# Minibinder mutants against a DUF538 family protein

The binder covers a patch of strands and loops on a DUF538 family protein from land plants (Embryophyta), where nonpolar side chains lie among several lysines. All structures and binding outcomes here are computed predictions, not measurements.

Target sequence: MAEKEGAILKKGHEEGLKMAISLLQKFELPQGLLPLANVVEVGFVESTGYMWIVQQKKVEHQFKMISKLVSYDTEVKGYVEKGRIKKLKGVKAKELMLWPPVSEITADSPAGKIHFKSLAGITKSFPVEAFAAGQ

Starting minibinder, 77 residues: NNISKEIKKELIKEAAVVIKKLRKVGPKFAEKNPDGTYDPYAFDEELEEIKESDSLEEIRKIIRDMKTQYKLYLLLQ

The predicted pose of the binder on its target:
């Protein structure tokens, strides 16, 4: 509740999706990183970088280039900064029949990679192209 | 948000056990962190979230996620 104080709020799929894409662009993150469906609302607090996204249903999305299945809960939230989403909640990436949570995503522009850090430090790195729009 | 003090204390104890296990194995996987930083207190935030939460469901989810992470570490050794 306090985390949402002062937020810019967009409701509905069209306006919410536009805002989510704009935030990814502003913070230099790939547009396909958050394959949202049926967005209910998106909020963003400029002073802290806090972002939350509510969608009608959980989404499981396979990133085709890397054959990686990632789930996005009905609420996804975190703190956004240039090239990074910290304290990420609501995202899990399937590994060895398990669904460890993703706690941080980092864009590594020099390397052309996106790094997915699980809870407690397992990092998996993927080509940035895997998360282009429409992938 | 109506979790009893006693139940919360037991959940904090359970979380501490899991965190201790994770801290034993996590460093070798965390050293592959691409930003070059390793946070030896990586689970302090999770513990604080548990302490601040009044939701039994939320607390159990955090603990379950940490246990899932530990199981993955064991499979990857």

At the start, the binder's third helix makes most of the contacts, reaching the target loops around Leu96 and Leu119. Each mutant is compared with the reference, the best design so far, which is initially the starting sequence.

## p.Glu46Val

The p.Glu46Val mutant is a poorer predicted binder. In the reference, Glu46 of the second helix rests against target Leu119. The mutant cannot be placed reliably on the target, so its contacts offer no explanation, and glutamate stays.

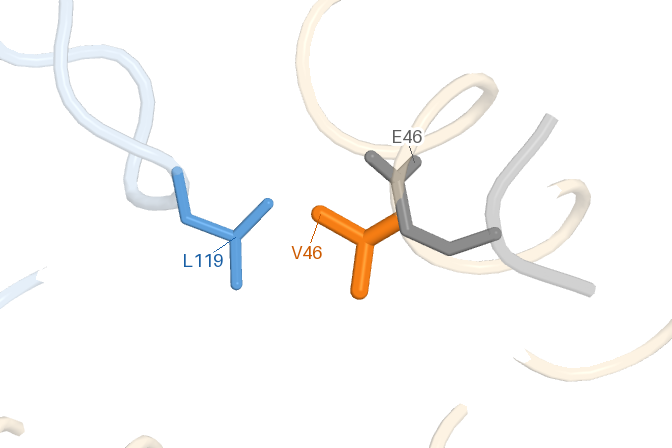
p.Glu46Val beside target Leu119, with the old side chain in gray, the new one in orange and the target in blue. Here and below, any dashes link polar atoms that lie close in one sampled model; only those that persist from model to model count as bonds in the text.

## p.Gln69Glu

Predicted affinity increases with p.Gln69Glu, which enters the reference. Gln69, in the third helix, hydrogen-bonds to target Ser118 and the Leu119 backbone. Glutamate keeps the Ser118 bond, reaches the Ala120 backbone instead, and lies against Pro101, Leu119 and Ala120. A carboxylate may accept these bonds more strongly, outweighing binder Tyr73's lost packing against target Ala120 and Ile122.

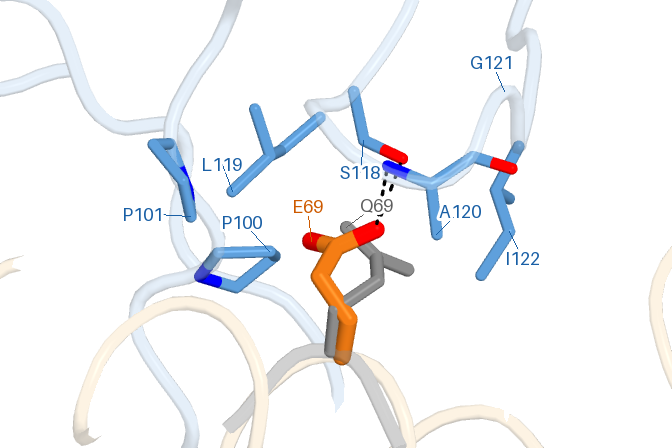
p.Gln69Glu with target Pro101, Ser118, Leu119 and Ala120.

## p.Pro34Asn and p.Leu47Glu

Together, p.Pro34Asn and p.Leu47Glu leave predicted affinity about level, and neither is kept. Loop residue Pro34 touches target Thr123 whereas asparagine does not, and position 47 in the second helix has no lasting target contact either way. The binder shifts, gaining salt bridges to target Lys117 and Lys77 while losing some third-helix packing, changes that may cancel.

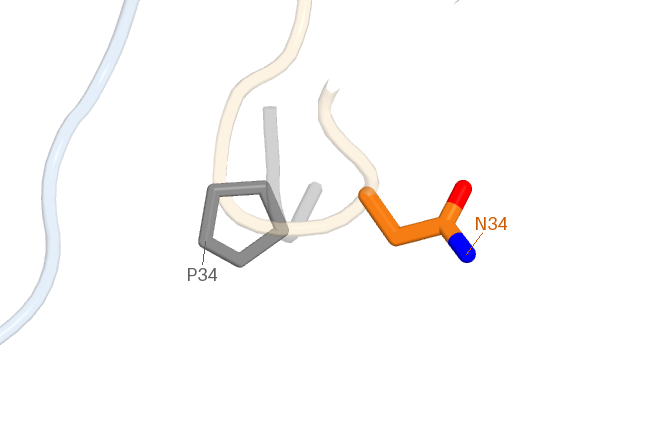
p.Pro34Asn, with the old binder overlaid on the new pose and no target residue near enough to draw.

## p.Gly36Val

A large predicted gain follows p.Gly36Val, and this mutant becomes the reference. The loop glycine has no stable partner, while valine nestles against target Ile122 and Lys124. As the pose shifts, binder Thr37 forms a backbone hydrogen bond with target Thr123, and binder Tyr38 and Asp39 meet target Ile122 and Lys117, respectively. Valine favors extended backbones, so it plausibly helps this segment pair with the target strand.

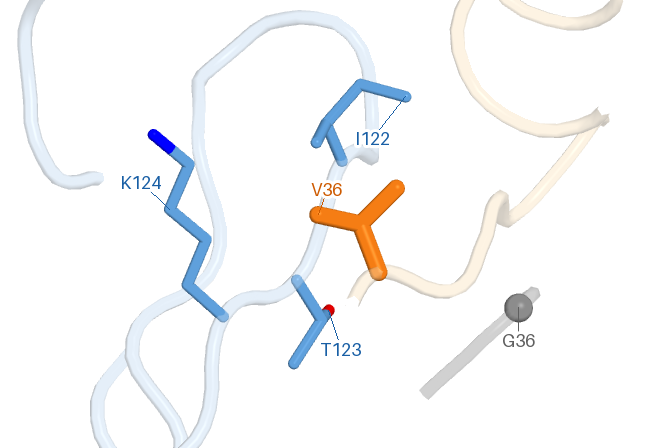
p.Gly36Val with target Ile122, Thr123 and Lys124, the old binder overlaid on the new pose.

## p.Glu69Asp

With p.Glu69Asp, predicted affinity decreases sharply, so Glu69 stays. Aspartate preserves the hydrogen bonds that glutamate now makes to target Ser118 and the backbone of Leu119 and Ala120. Elsewhere, binder Val36, Tyr38 and Glu58 lose their respective contacts with target Lys124, Ile122 and Lys77. Holding the same bonds with a shorter side chain may pull the rest of the interface out of position.

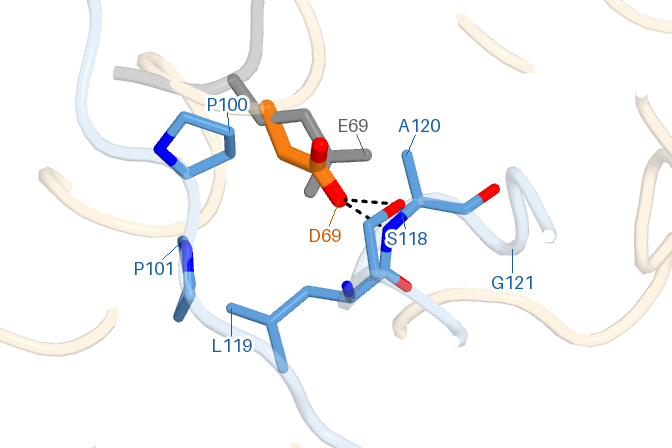
p.Glu69Asp near target Ser118, Leu119 and Ala120.

## p.Val36Tyr

The p.Val36Tyr mutant is a much poorer predicted binder and is set aside. Tyrosine touches target Ile122 and Lys124 as valine does, but the salt bridge from binder Glu58 to target Lys77 disappears. The local contacts do not explain so large a loss; perhaps the bulky ring seats the loop less well than a compact, branched side chain.

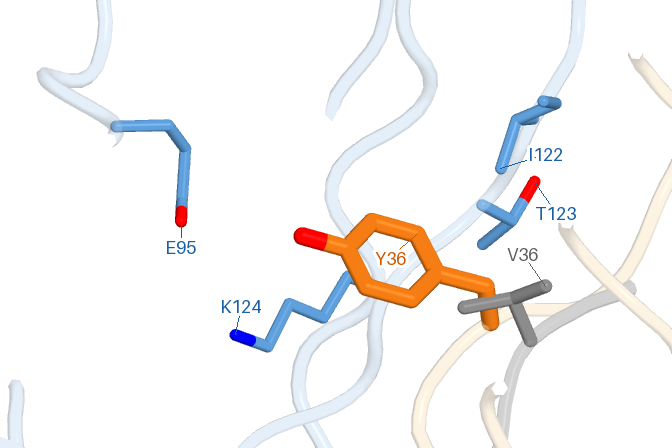
p.Val36Tyr with target Glu95, Ile122, Thr123 and Lys124.

## p.Phe43Leu

In the second helix, p.Phe43Leu brings a predicted gain and is carried forward. Phenylalanine contacts target Leu119 and Ala120, while leucine keeps only Ala120, which binder Leu22 now reaches too. The smaller hydrophobic side chain may let the first helix settle closer to this target loop.

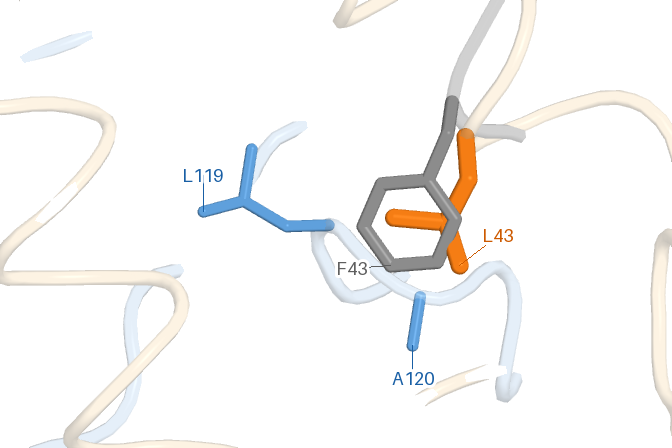
p.Phe43Leu beside target Leu119 and Ala120.

## p.Asp39Gly

The result of p.Asp39Gly is a predicted loss, and the reference stands. Asp39, on the binder's short strand, forms a salt bridge with target Lys117 and both touches and backbone-bonds to Gly121. Glycine retains only the backbone bond. The missing charge pair is a likely cause, possibly along with a more flexible strand.

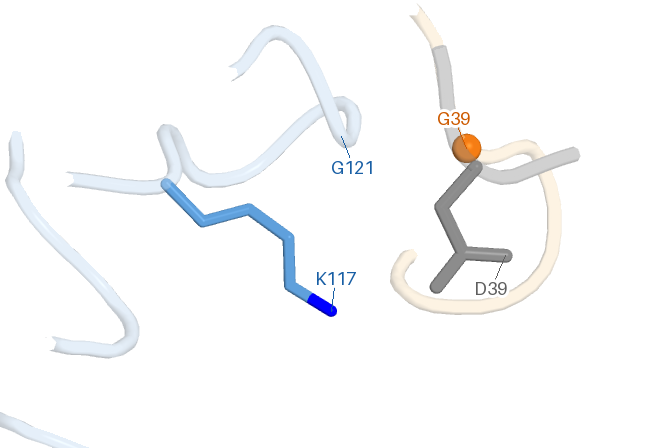
p.Asp39Gly with target Lys117 and Gly121.

## p.Leu43Ala

Predicted affinity decreases with p.Leu43Ala, so leucine remains. Leucine sits against target Ala120, whereas alanine only grazes Leu119, and a new contact from binder Met66 to target Leu119 does not appear to compensate. With phenylalanine also behind leucine, this position seems to suit an intermediate size.

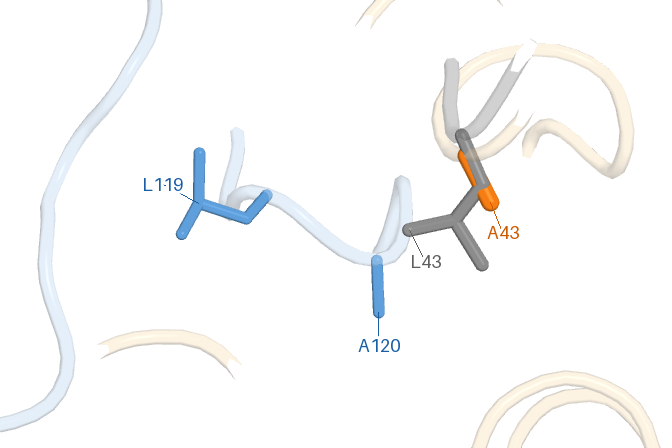
p.Leu43Ala near target Leu119 and Ala120.

## p.Gly26Ala and p.Glu46Val

Combining p.Gly26Ala and p.Glu46Val gives a better predicted binder, and both join the reference. In the first helix, Ala26 rests on target Ile122, which glycine hardly reaches. Val46 keeps glutamate's contact with target Leu119, while binder Glu49 and Met66 gain packing against target Lys87 and Leu119, respectively.

Alanine may steady the helix and fill a small gap, and valine offers a nonpolar partner for a leucine. Neither can take sole credit: p.Glu46Val alone gives a predicted loss, but in the starting background, and p.Gly26Ala has no separate comparison.

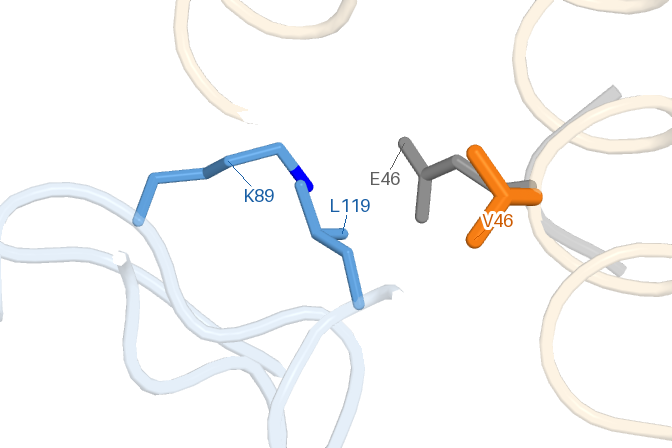
p.Glu46Val with target Lys89 and Leu119.

## p.Leu22Lys and p.Ala42Leu

The pair p.Leu22Lys and p.Ala42Leu produces a large predicted loss and is dropped. Lys22, in the first helix, still touches target Ala120 but brings a charge to a nonpolar contact. In the second helix, Ala42 only brushes target Leu119, Ala120 and Gly121, whereas leucine presses on Lys117, Leu119 and Gly121. Binder Val46 loses target Leu119, and the packing of binder Glu69 moves from target Ala120 to Ser118 and Leu119. Charge burial, crowding or both could be responsible.

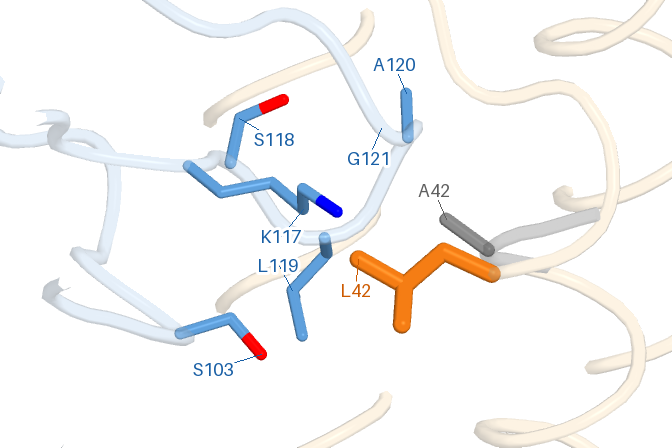
p.Ala42Leu alongside target Ser103 and Lys117 through Gly121.

## p.Glu49Tyr and p.Tyr73Met

With p.Glu49Tyr and p.Tyr73Met, the design is a poorer predicted binder, and neither mutation is retained. Tyr49, in the second helix, lies against target Lys87 and Lys89 but cannot form glutamate's salt bridge to Lys89. Met73, in the third helix, preserves tyrosine's contact with target Ile122. Binder Ala26 and Leu75 lose target Ile122 and Leu98, respectively. The lost salt bridge may matter, though the two mutations cannot be separated.

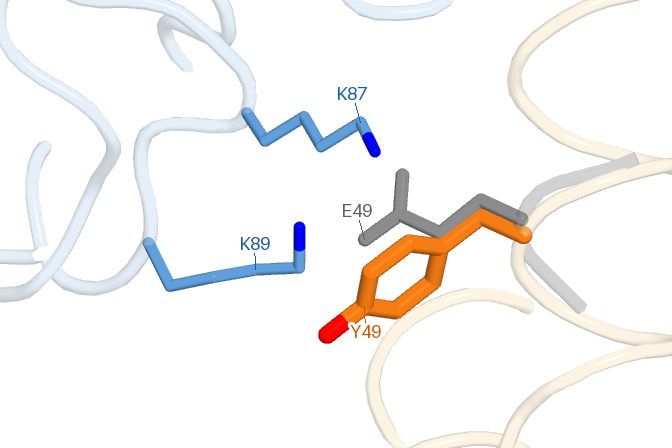
p.Glu49Tyr beside target Lys87 and Lys89.

## p.Glu6Ile

Predicted affinity is essentially unchanged by p.Glu6Ile, and the reference keeps glutamate. This fits a first-helix position where neither side chain engages the target consistently.

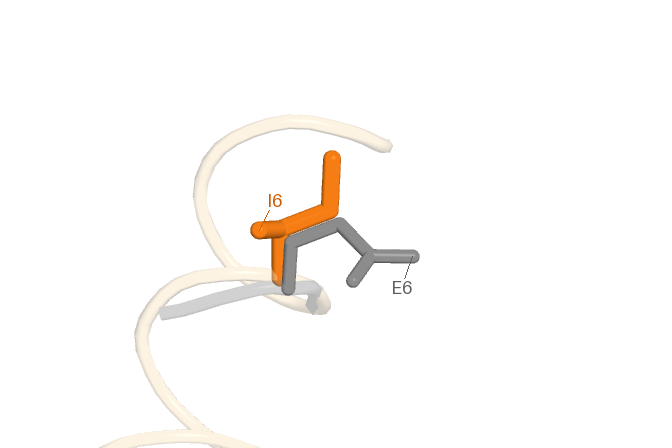
p.Glu6Ile, with no target residue close enough to show.

## p.Asp54Glu

No clear predicted gain or loss comes from p.Asp54Glu, which is not adopted. This loop position stays acidic and lacks a stable target contact in either form. Binder Leu72 picks up target Leu96, without evident benefit.

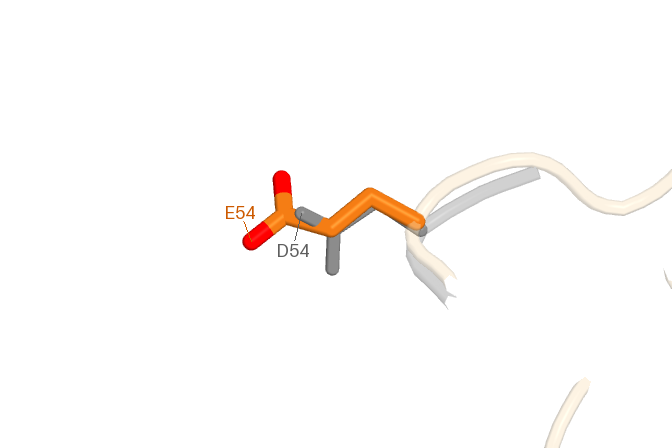
p.Asp54Glu, with no target residue within drawing range.

## p.Phe29Tyr

The p.Phe29Tyr mutant is a comparable predicted binder, so Phe29 stays. Either ring reaches from the first helix to target Ile122, suggesting that the hydroxyl adds little. Binder Leu72 again gains a contact with target Leu96.

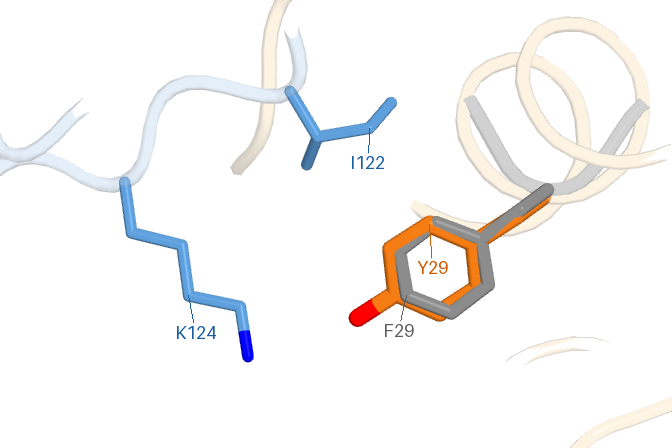
p.Phe29Tyr with target Ile122 and Lys124.

## p.Leu22Phe

A predicted loss accompanies p.Leu22Phe, and leucine is retained. Both residues contact target Ala120, but with phenylalanine, binder Ala26, Glu49 and Met66 lose their respective packing against target Ile122, Lys87 and Leu119. The larger ring may wedge the surfaces apart, despite new third-helix contacts with target Pro100 and Leu96.

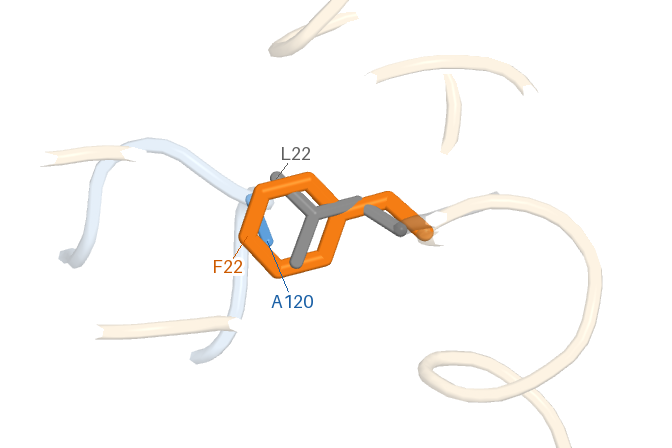
p.Leu22Phe beside target Ala120.

## The resulting design

The best design of the series carries p.Gly26Ala, p.Gly36Val, p.Phe43Leu, p.Glu46Val and p.Gln69Glu. It is a far better predicted binder than the start, and its interface is modelled with confidence.

Final sequence: NNISKEIKKELIKEAAVVIKKLRKVAPKFAEKNPDVTYDPYALDEVLEEIKESDSLEEIRKIIRDMKTEYKLYLLLQ

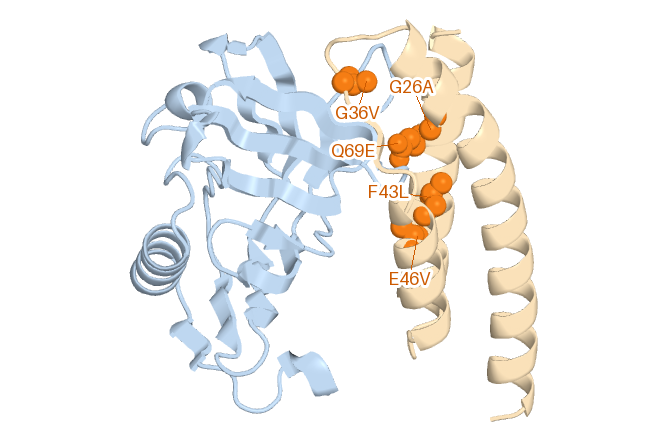
The whole final complex, with the target in pale blue, the binder in pale orange and side chains that differ from the start as orange spheres.

## What this target wants from a binder

The predictions favor a close fit around the target segment from Lys117 to Lys124. At binder position 69 they prefer glutamate to glutamine or aspartate, apparently for its charge and its reach toward target Ser118 and the adjoining backbone. They also favor valine at binder position 36, leading into a short strand that pairs with the target and presents Asp39 to target Lys117.

Around target Leu119, Ala120 and Ile122, the favored design uses leucine at binder positions 22 and 43, an aromatic ring at 29, and Ala26 with Val46, supported only as a pair. Binder Glu49, Glu58 and Asp65 meet target Lys89, Lys77 and Lys92, respectively, while binder Leu72, Leu75 and Leu76 cover the target loop around Leu96 and Leu98, though no mutant isolates these contributions.

The predictions argue against glycine or tyrosine at binder position 36, glycine at 39, phenylalanine at 22 or 43, and alanine at 43. They also disfavor Lys22 with Leu42, and Tyr49 with Met73. Where side-chain size is varied, the modelled interface tends to reward a residue that fills its space and leaves the other contacts in place.